# Mutating a minibinder against a Variovorax phage tail protein

The target was a phage tail protein from Variovorax, possibly a single domain of it.

Target sequence: MTSEIKTGVTYTTEVVAPDGSVSQCSVEHNLVPIEGLNHMAAGTFKNGAQVGTWYIAPFEGDYTPTPDDKAATIAAAAQESTAYSAAARLEFVEGAVNNGAVDNSANKAEFVFNAPKVIRGVFLVSASPKGANTGTLISVVRFASQKTVDAGSTLRVVAGFAFASV

Starting binder sequence: GISADELAEWMEEFLEDLENDPELRAFFYEHQGNPKEFFKEMRKKFPGISIYKAIGAMMLQMMIAGDPEQFEEFMELAEELLKEEQ

Predicted structure:
């Protein structure tokens, strides 16, 4: 049996209005910056530091991810959005690990916005506080089309990556 | 066979080259999603990259692609490629 080759880690995103209607659905391939690649190499095959919890954060800036993006710089460079009701970045709640891969489709990240915003992408980091410049940046994506949210709208994000704990 | 420590070292050595070589970096990020084709094209375009680093790079591409079901097939290919290098 031959399976189709799937391209990289993807983000599946949509906007849910307060009345429950869903719009602005998209799937984008992420960029894994060099910082993330080093973490994957050390964590997967050596006794490198393990991250217990990853967090998803949205960004508003007109920013194009690069291989040099780091947790130390991304919040400022991409203009991280803090305009959602949760106190911190949203946890990437891991589902079952299947062959070294995991996603959060069983418990999606749902950012309930408290103001109208244009969201241009998301990133996955190991630090919880909004705006933090610590931890490790494992993944970042810019949406092909920006997403417009109003107060009370939810940006729903599903992300996945292939090096779950082995 | 190839040990996990050896593979990790080859991946890390390739990542050093990736940080220091803009042409290699562009090549790596342009060819995501097909590790076997990536390996063949890298050997042609970057003959100075050792086969060990090329195998490490192919593993990184497989990890990014999110298809770990190919891991055993990858390891068999990597061992075959190393034997052919002689």
């Amino acid at each position: 049996m031959t399976s189709e080759i799937k391209t990289g880690v993807t983000y599946t995103t949509e906007v849910v209005a307060p009345d429950g209607s869903v719009s602005q659905c998209s799937v984008e391939h992420n960029l894994v910056p060099i910082e993330g690649l080093n973490h994957m190499a050390a964590g997967t095959f050596k006794n490198g530091a393990q991250v217990g919890t990853w967090y998803i954060a949205p960004f508003e800036g007109d920013y194009t991810p690069t291989p040099d993006d780091k947790a130390a710089t991304i919040a400022a460079a991409a203009q991280e959005s803090t305009a959602y009701s949760a106190a911190a970045r949203l946890e990437f709640v891991e589902g079952a690990v299947n062959n070294g891969a995991v996603d959060n489709s069983a418990n999606k990240a749902e950012f309930v916005f408290n103001a109208p915003k244009v969201i241009r992408g998301v990133f996955l980091v190991s630090a919880s506080p909004k705006g933090a410049n610590t931890g490790t940046l494992i993944s970042v994506v810019r949406f092909a089309s920006q997403k417009t949210v109003d107060a009370g709208s939810t940006l729903r994000v599903v992300a996945g990556f292939a090096f779950a704990s082995v | 066979g190839i040990s996990a420590d050896e593979l990790a070292e080859w991946m890390e050595e390739f990542l050093e080259d990736l940080e220091n070589d803009p042409e290699l970096r562009a090549f790596f990020y342009e060819h995501q999603g097909n590790p076997k084709e990536f390996f063949k094209e890298m050997r042609k375009k970057f003959p100075g990259i050792s086969i060990y680093k090329a195998i490490g790079a192919m593993m990184l591409q497989m990890m990014i692609a999110g298809d770990p079901e190919q891991f055993e097939e990858f390891m068999e290919l990597a061992e075959e490629l190393l034997k052919e290098e002689q």

All structures and binding effects described here were computed, not measured.

## 1. L15E, M63S and E69K

This mutant was a far poorer predicted binder than the starting design, which remained the current lead. Binder L15 had packed against target L37 and N38, and binder M63 against target M40 and T44, while position 69 had no steady contact. The mutant could not be placed reliably on the target. Putting a charge and a small hydroxyl where nonpolar side chains had been plausibly undermined both patches.

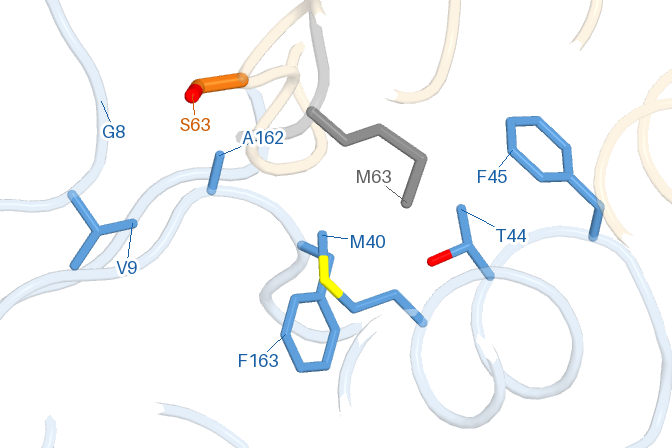
M63S, with the mutant laid onto the earlier pose near target M40, T44 and F45; close-ups show the old side chain in gray, the new in orange and target residues in blue. Throughout, dashed lines are the polar contacts of just the one model drawn; the text counts only contacts that most of the models share.

## 2. E9Q, R25W and L60H

Predicted binding fell sharply, and the mutations were dropped. Binder R25 had rested on target P67 and formed a salt bridge with target D68, which tryptophan cannot do. Binder L60 had offered target L37 a hydrophobic partner, a role that suits polar histidine less well. Position 9 had no lasting contact. With no dependable pose for the mutant, the cause stayed uncertain.

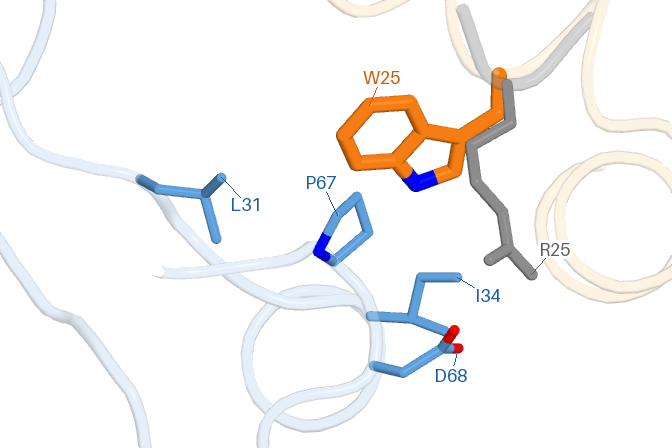
R25W, with the mutant laid onto the earlier pose near target P67 and D68.

## 3. L18V and L60V

The pair was predicted to diminish binding greatly and was not kept. Binder L18 had only grazed target I34 and L37, whereas binder L60 had packed on that same L37. No credible complex emerged. Valine is still hydrophobic, but it is shorter and less comfortable in a helix, so lost reach or a less stable binder could have been responsible.

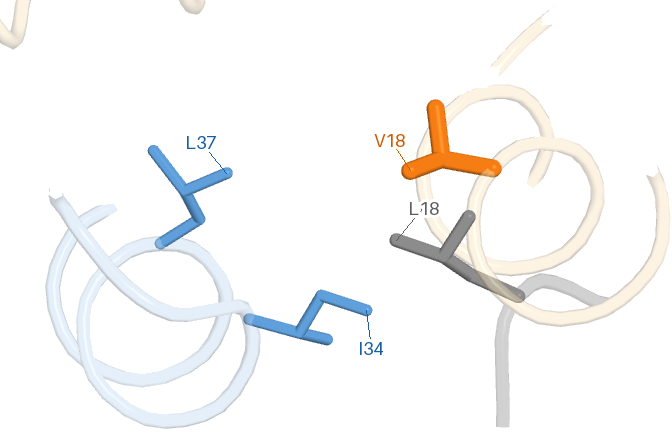
L18V beside target I34 and L37.

## 4. E19A and Q32H

Predicted binding was essentially unchanged, and the starting design stayed ahead by default. Alanine at binder position 19 only brushed target I34, on which glutamate had packed. In a binder loop, histidine gave up the faint contact that Q32 had made with target N30. Neither contact seemed to contribute much in this design.

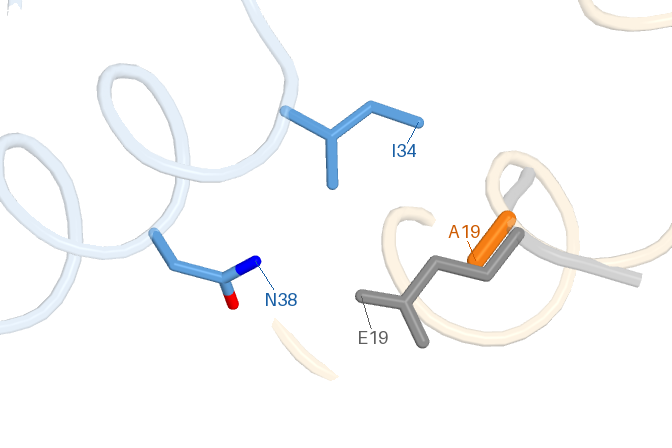
E19A near target I34 and N38.

## 5. A8Y, R25Q and I64V

Together these mutations were predicted to boost binding, and the mutant became the current lead. In the binder's first helix, Y8 kept alanine's contacts with target F45 and K46 and also covered target A41 and A42, whose small side chains leave room for a ring. Binder D5 gained a salt bridge with target K46.

Elsewhere contacts thinned. Binder Q25 held target P67 but lost the salt bridge to D68, binder V64 held target V32 but not L37, and binder M63 left target T44. The tyrosine's wider coverage was a likely source of the gain, though it was not tested alone.

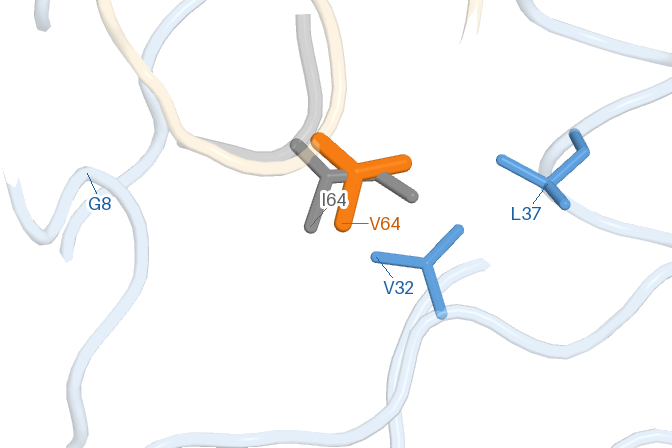
I64V near target G8, V32 and L37.

## 6. Y8E, E37Q and F71R

The result was a poorer predicted binder, so the current lead stood. Binder E8 formed a salt bridge with target K46 but abandoned target A41, A42 and F45, and the bridge from binder D5 disappeared. Binder R71 still packed on target F45, binder M63 regained target T44, and binder position 37 remained without a steady partner. Nonpolar coverage had apparently been traded for a salt bridge that merely replaced an existing one.

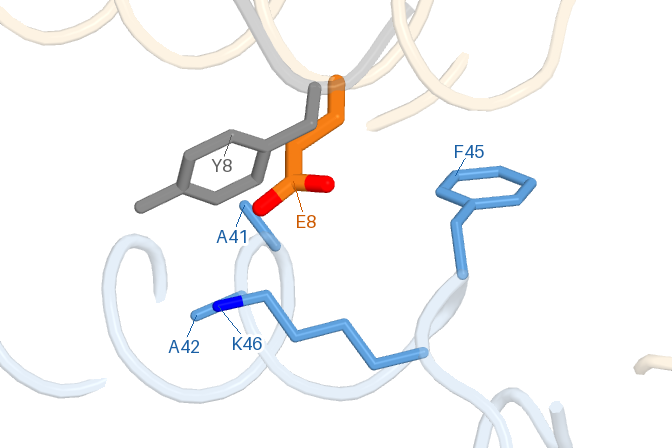
Y8E beside target A41, A42, F45 and K46.

## 7. A4K, M63L and F71M

Predicted binding improved, making this mutant the current lead. In the binder's fourth helix, M63 had packed only on target M40, while leucine also met target A41, T44 and F45, suggesting a closer fit to that helical surface. Binder K4 packed on target F45, which alanine had scarcely reached; the hydrocarbon stem of lysine can lie against a ring. Binder M71 preserved the contact with target F45. The individual contributions could not be separated.

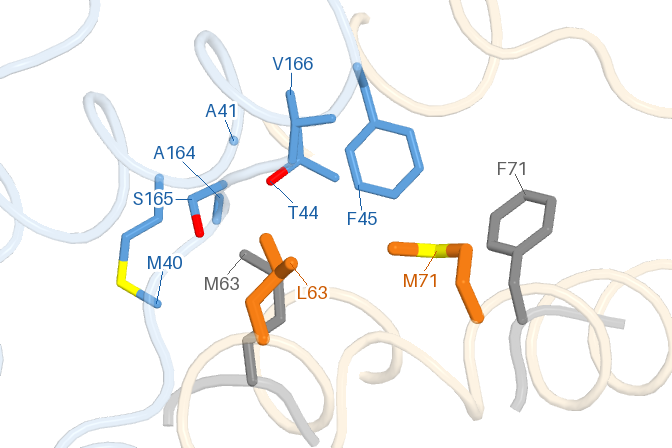
M63L and F71M near target M40, A41, T44 and F45.

## 8. K4N, L7I and E19K

These mutations left predicted binding about level and were not adopted. Binder N4 and I7 both still packed on target F45. Binder K19 stayed on target I34 and removed the close approach of two negative charges, binder E19 and target D68. The pose shifted, but the same packing partners were retained, which may explain the small net effect.

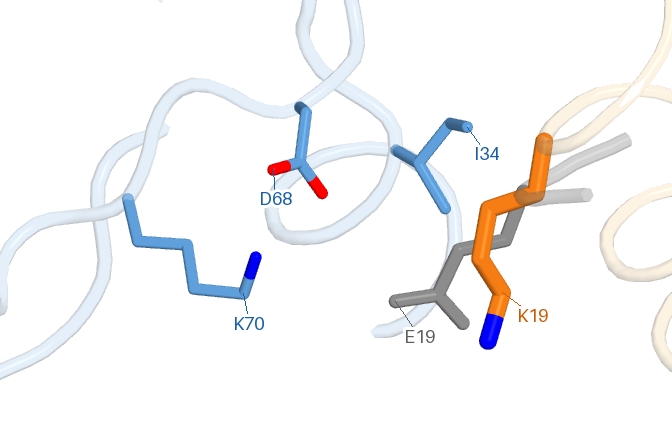
E19K near target I34, D68 and K70.

## 9. L15S and L63V

Binding was predicted to be much weaker, and the current lead was retained. Binder S15 hydrogen-bonded to target N38 in place of leucine's packing on L37 and N38. Binder V63 kept target M40 and A41 but lost T44 and F45. In a shifted pose, binder Y29 hydrogen-bonded to the backbone of target I34, and binder M62 met target I5. These additions evidently did not make up for shortening two central side chains.

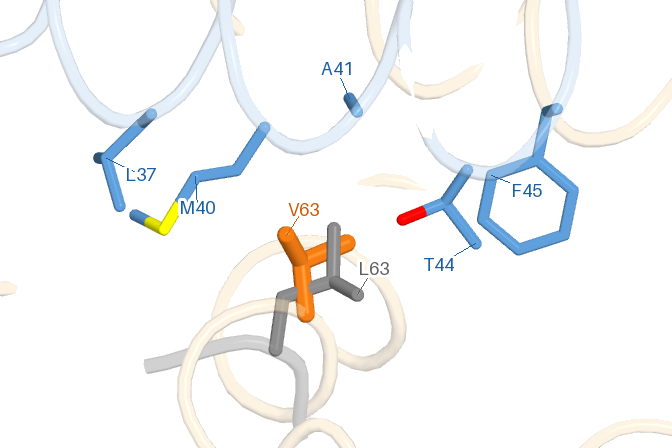
L63V among target L37, M40, A41, T44 and F45.

## 10. Y8I and Q25M

A far poorer predicted binder resulted, and it was set aside. Binder I8 touched target F45 and K46 but left A41 and A42 uncovered, and binder M71 lost target F45. Binder M25 added target I34 to its contact with P67. Binder Y29 and A65 gained hydrogen bonds to the backbone of target I34 and G8, respectively, and binder V64 packed on target V32. Losing the tyrosine ring may have mattered, but the contacts did not account for so large a drop.

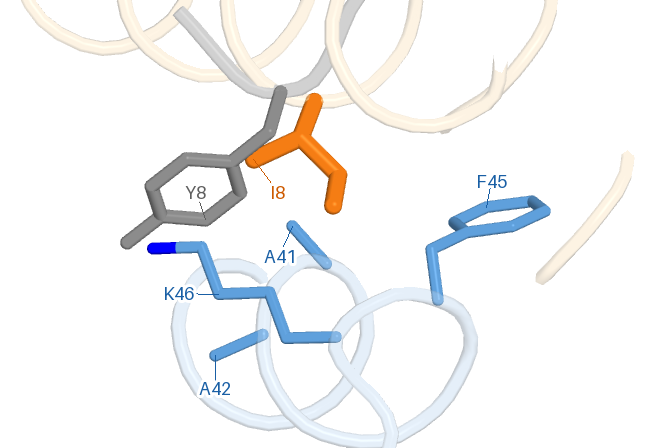
Y8I beside target A41, A42, F45 and K46.

## 11. D5I, L18E and L63I

This combination was predicted to diminish binding severely and went no further. Binder D5 had lain at the fringe of target F45 and K46, binder L18 on target I34, and binder L63 across target M40, A41, T44 and F45. The mutant had no trustworthy pose. A charge against the hydrophobic I34 could have been costly, as could isoleucine's branching close to the backbone at position 63.

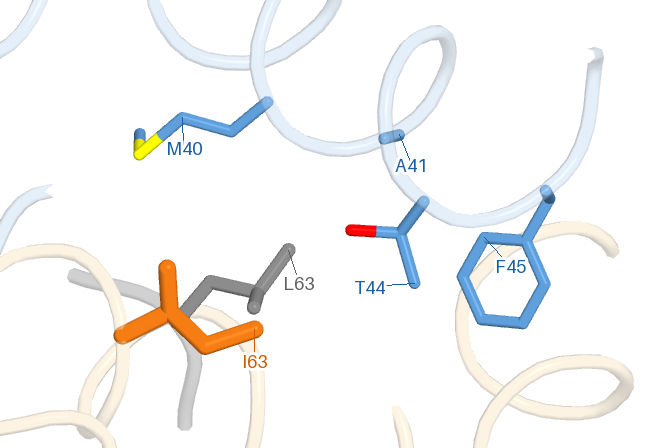
L63I near target M40, A41, T44 and F45.

## 12. L15M, E19Q and L63M

Predicted binding dropped steeply, leaving the current lead in place. Binder M15 still packed on target L37 and N38. Binder Q19 kept target I34 and replaced the like-charge approach to D68 with a hydrogen bond. Binder M63 lost target T44 while holding M40, A41 and F45. Such modest differences did not explain the outcome, although flexible methionines may pay more than leucines to settle into place.

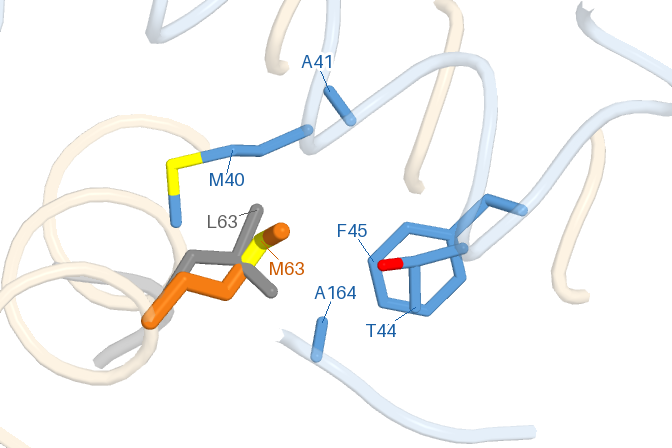
L63M near target M40, A41, T44 and F45.

## 13. L15V and D67N

The mutant was a much poorer predicted binder and was discarded. Binder V15 lost target L37 and only skimmed I34 and N38. In a binder loop, N67 grazed target G100, much as aspartate had grazed N99 and G100. The pose moved, and binder V64 picked up target V32. Since position 67 had been so lightly engaged, lost packing at position 15 was the likelier cause.

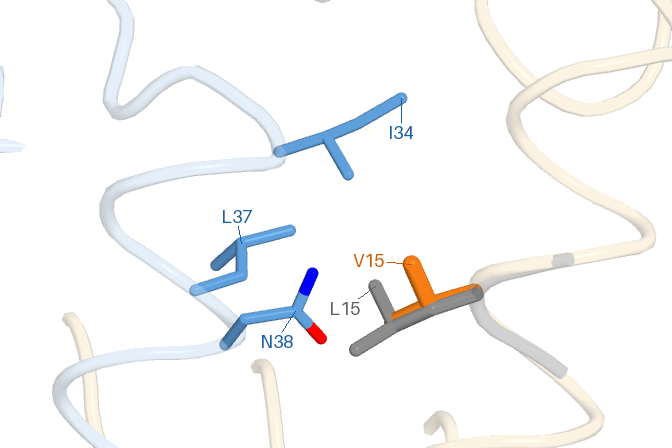
L15V near target I34, L37 and N38.

## 14. L15M and Y29V

These two mutations were predicted to diminish binding heavily, and neither was carried forward. Binder Y29 had packed on target L31 and P67 while hydrogen-bonding to the backbone of target V32. Valine has neither the reach nor the hydroxyl for that dual role. Binder L15 had lain on target L37 and N38, and because no reliable pose was found, the effects of the two changes could not be disentangled.

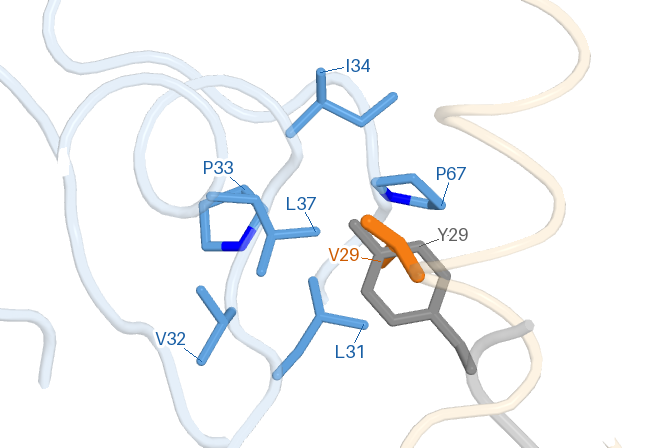
Y29V near target L31, V32 and P67.

## 15. L15P and D67M

Predicted binding suffered badly, so the current lead held. Binder P15 kept target N38 but lost L37, and binder L63 came away from target F45. Binder M67 moved from the edge of target N99 and G100 onto F163, while binder V64 made a backbone hydrogen bond with target G8. Proline lacks the amide hydrogen that a helix needs, so it may have distorted the first helix as well as removing packing.

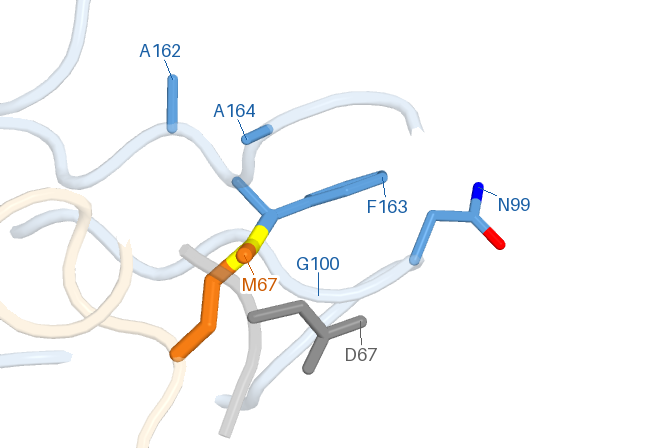
D67M near target N99, G100 and F163.

## 16. L18Y and M59L

The mutant ranked as a far poorer predicted binder and was not retained. Binder L18 had packed on target I34, and binder M59 on target F45. The mutant could not be positioned with confidence. Tyrosine may have been too bulky at position 18, or leucine too short at position 59, but there were no new contacts to settle the question.

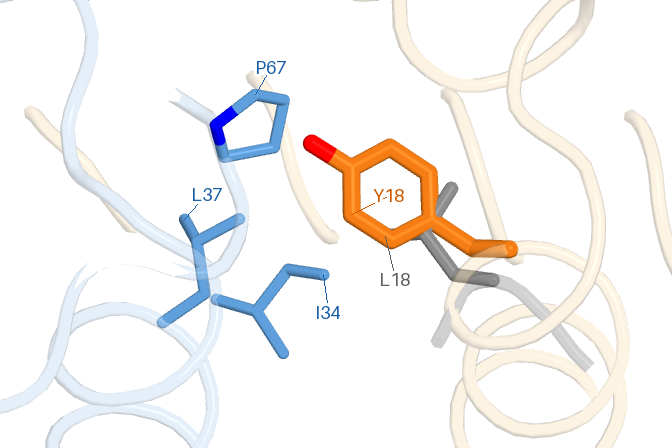
L18Y near target I34, L37 and P67.

## 17. P68K and M75L

The pair was predicted to boost binding and became the current lead. In the binder's fifth helix, P68 had packed on target G100, whereas K68 made a backbone-to-backbone hydrogen bond with target N99. Replacing proline frees an amide hydrogen, so the benefit may have owed little to lysine's charge. Binder Q32 also packed on target L31 and hydrogen-bonded to the backbone of N30 and V32. Binder L75 lost methionine's slight touch on target F45, and binder M71 left that ring too.

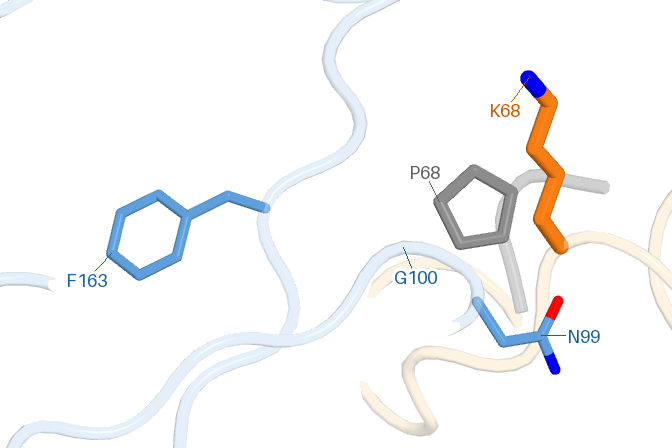
P68K near target N99, G100 and F163.

## What the predictions favor on this target

Mutant 17 was the best design overall, a far better predicted binder than the start, with a confidently modelled interface. It carried A4K, A8Y, R25Q, M63L, I64V, P68K, F71M and M75L.

Final binder sequence: GISKDELYEWMEEFLEDLENDPELQAFFYEHQGNPKEFFKEMRKKFPGISIYKAIGAMMLQMLVAGDKEQMEEFLELAEELLKEEQ

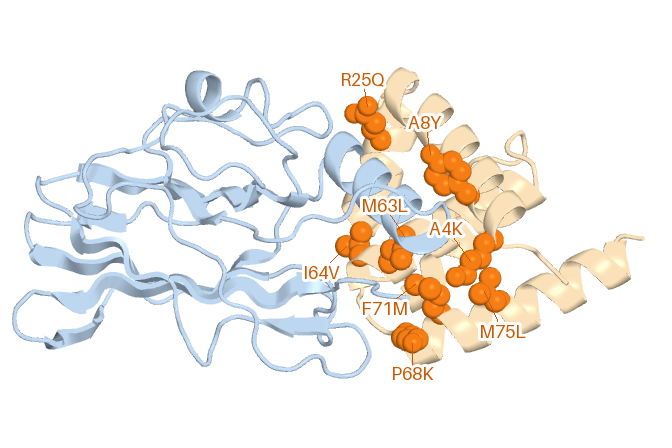
The final complex, with the target in pale blue, the binder in pale orange and side chains that differ from the start as orange spheres.

The predictions favored nonpolar coverage of the target's helical surface from I34 to F45. Binder K4, L7, Y8, M11, M59 and L63 surrounded target F45, with the tyrosine extending over A41 and A42 and L63 reaching M40 and T44. Binder L15 and F28 covered target L37, and binder L18 met target I34. Every mutant that replaced leucine at binder position 15, 18, 60 or 63 had much weaker predicted binding, though each carried other changes too.

Around that core, the models favored polar partners: binder D5 for target K46, binder Y29 and Q32 for the exposed backbone at target N30 and V32, and binder residues 67 to 69 for target N99. Binder positions 4 and 19 appeared more tolerant of substitution.

The predictions argued against shortening the central leucines, replacing them with polar residues or proline, or removing the rings at binder positions 8 and 29. Even similar hydrophobic residues were not safe substitutes, and a new hydrogen bond or salt bridge did not rescue mutants that gave up central packing.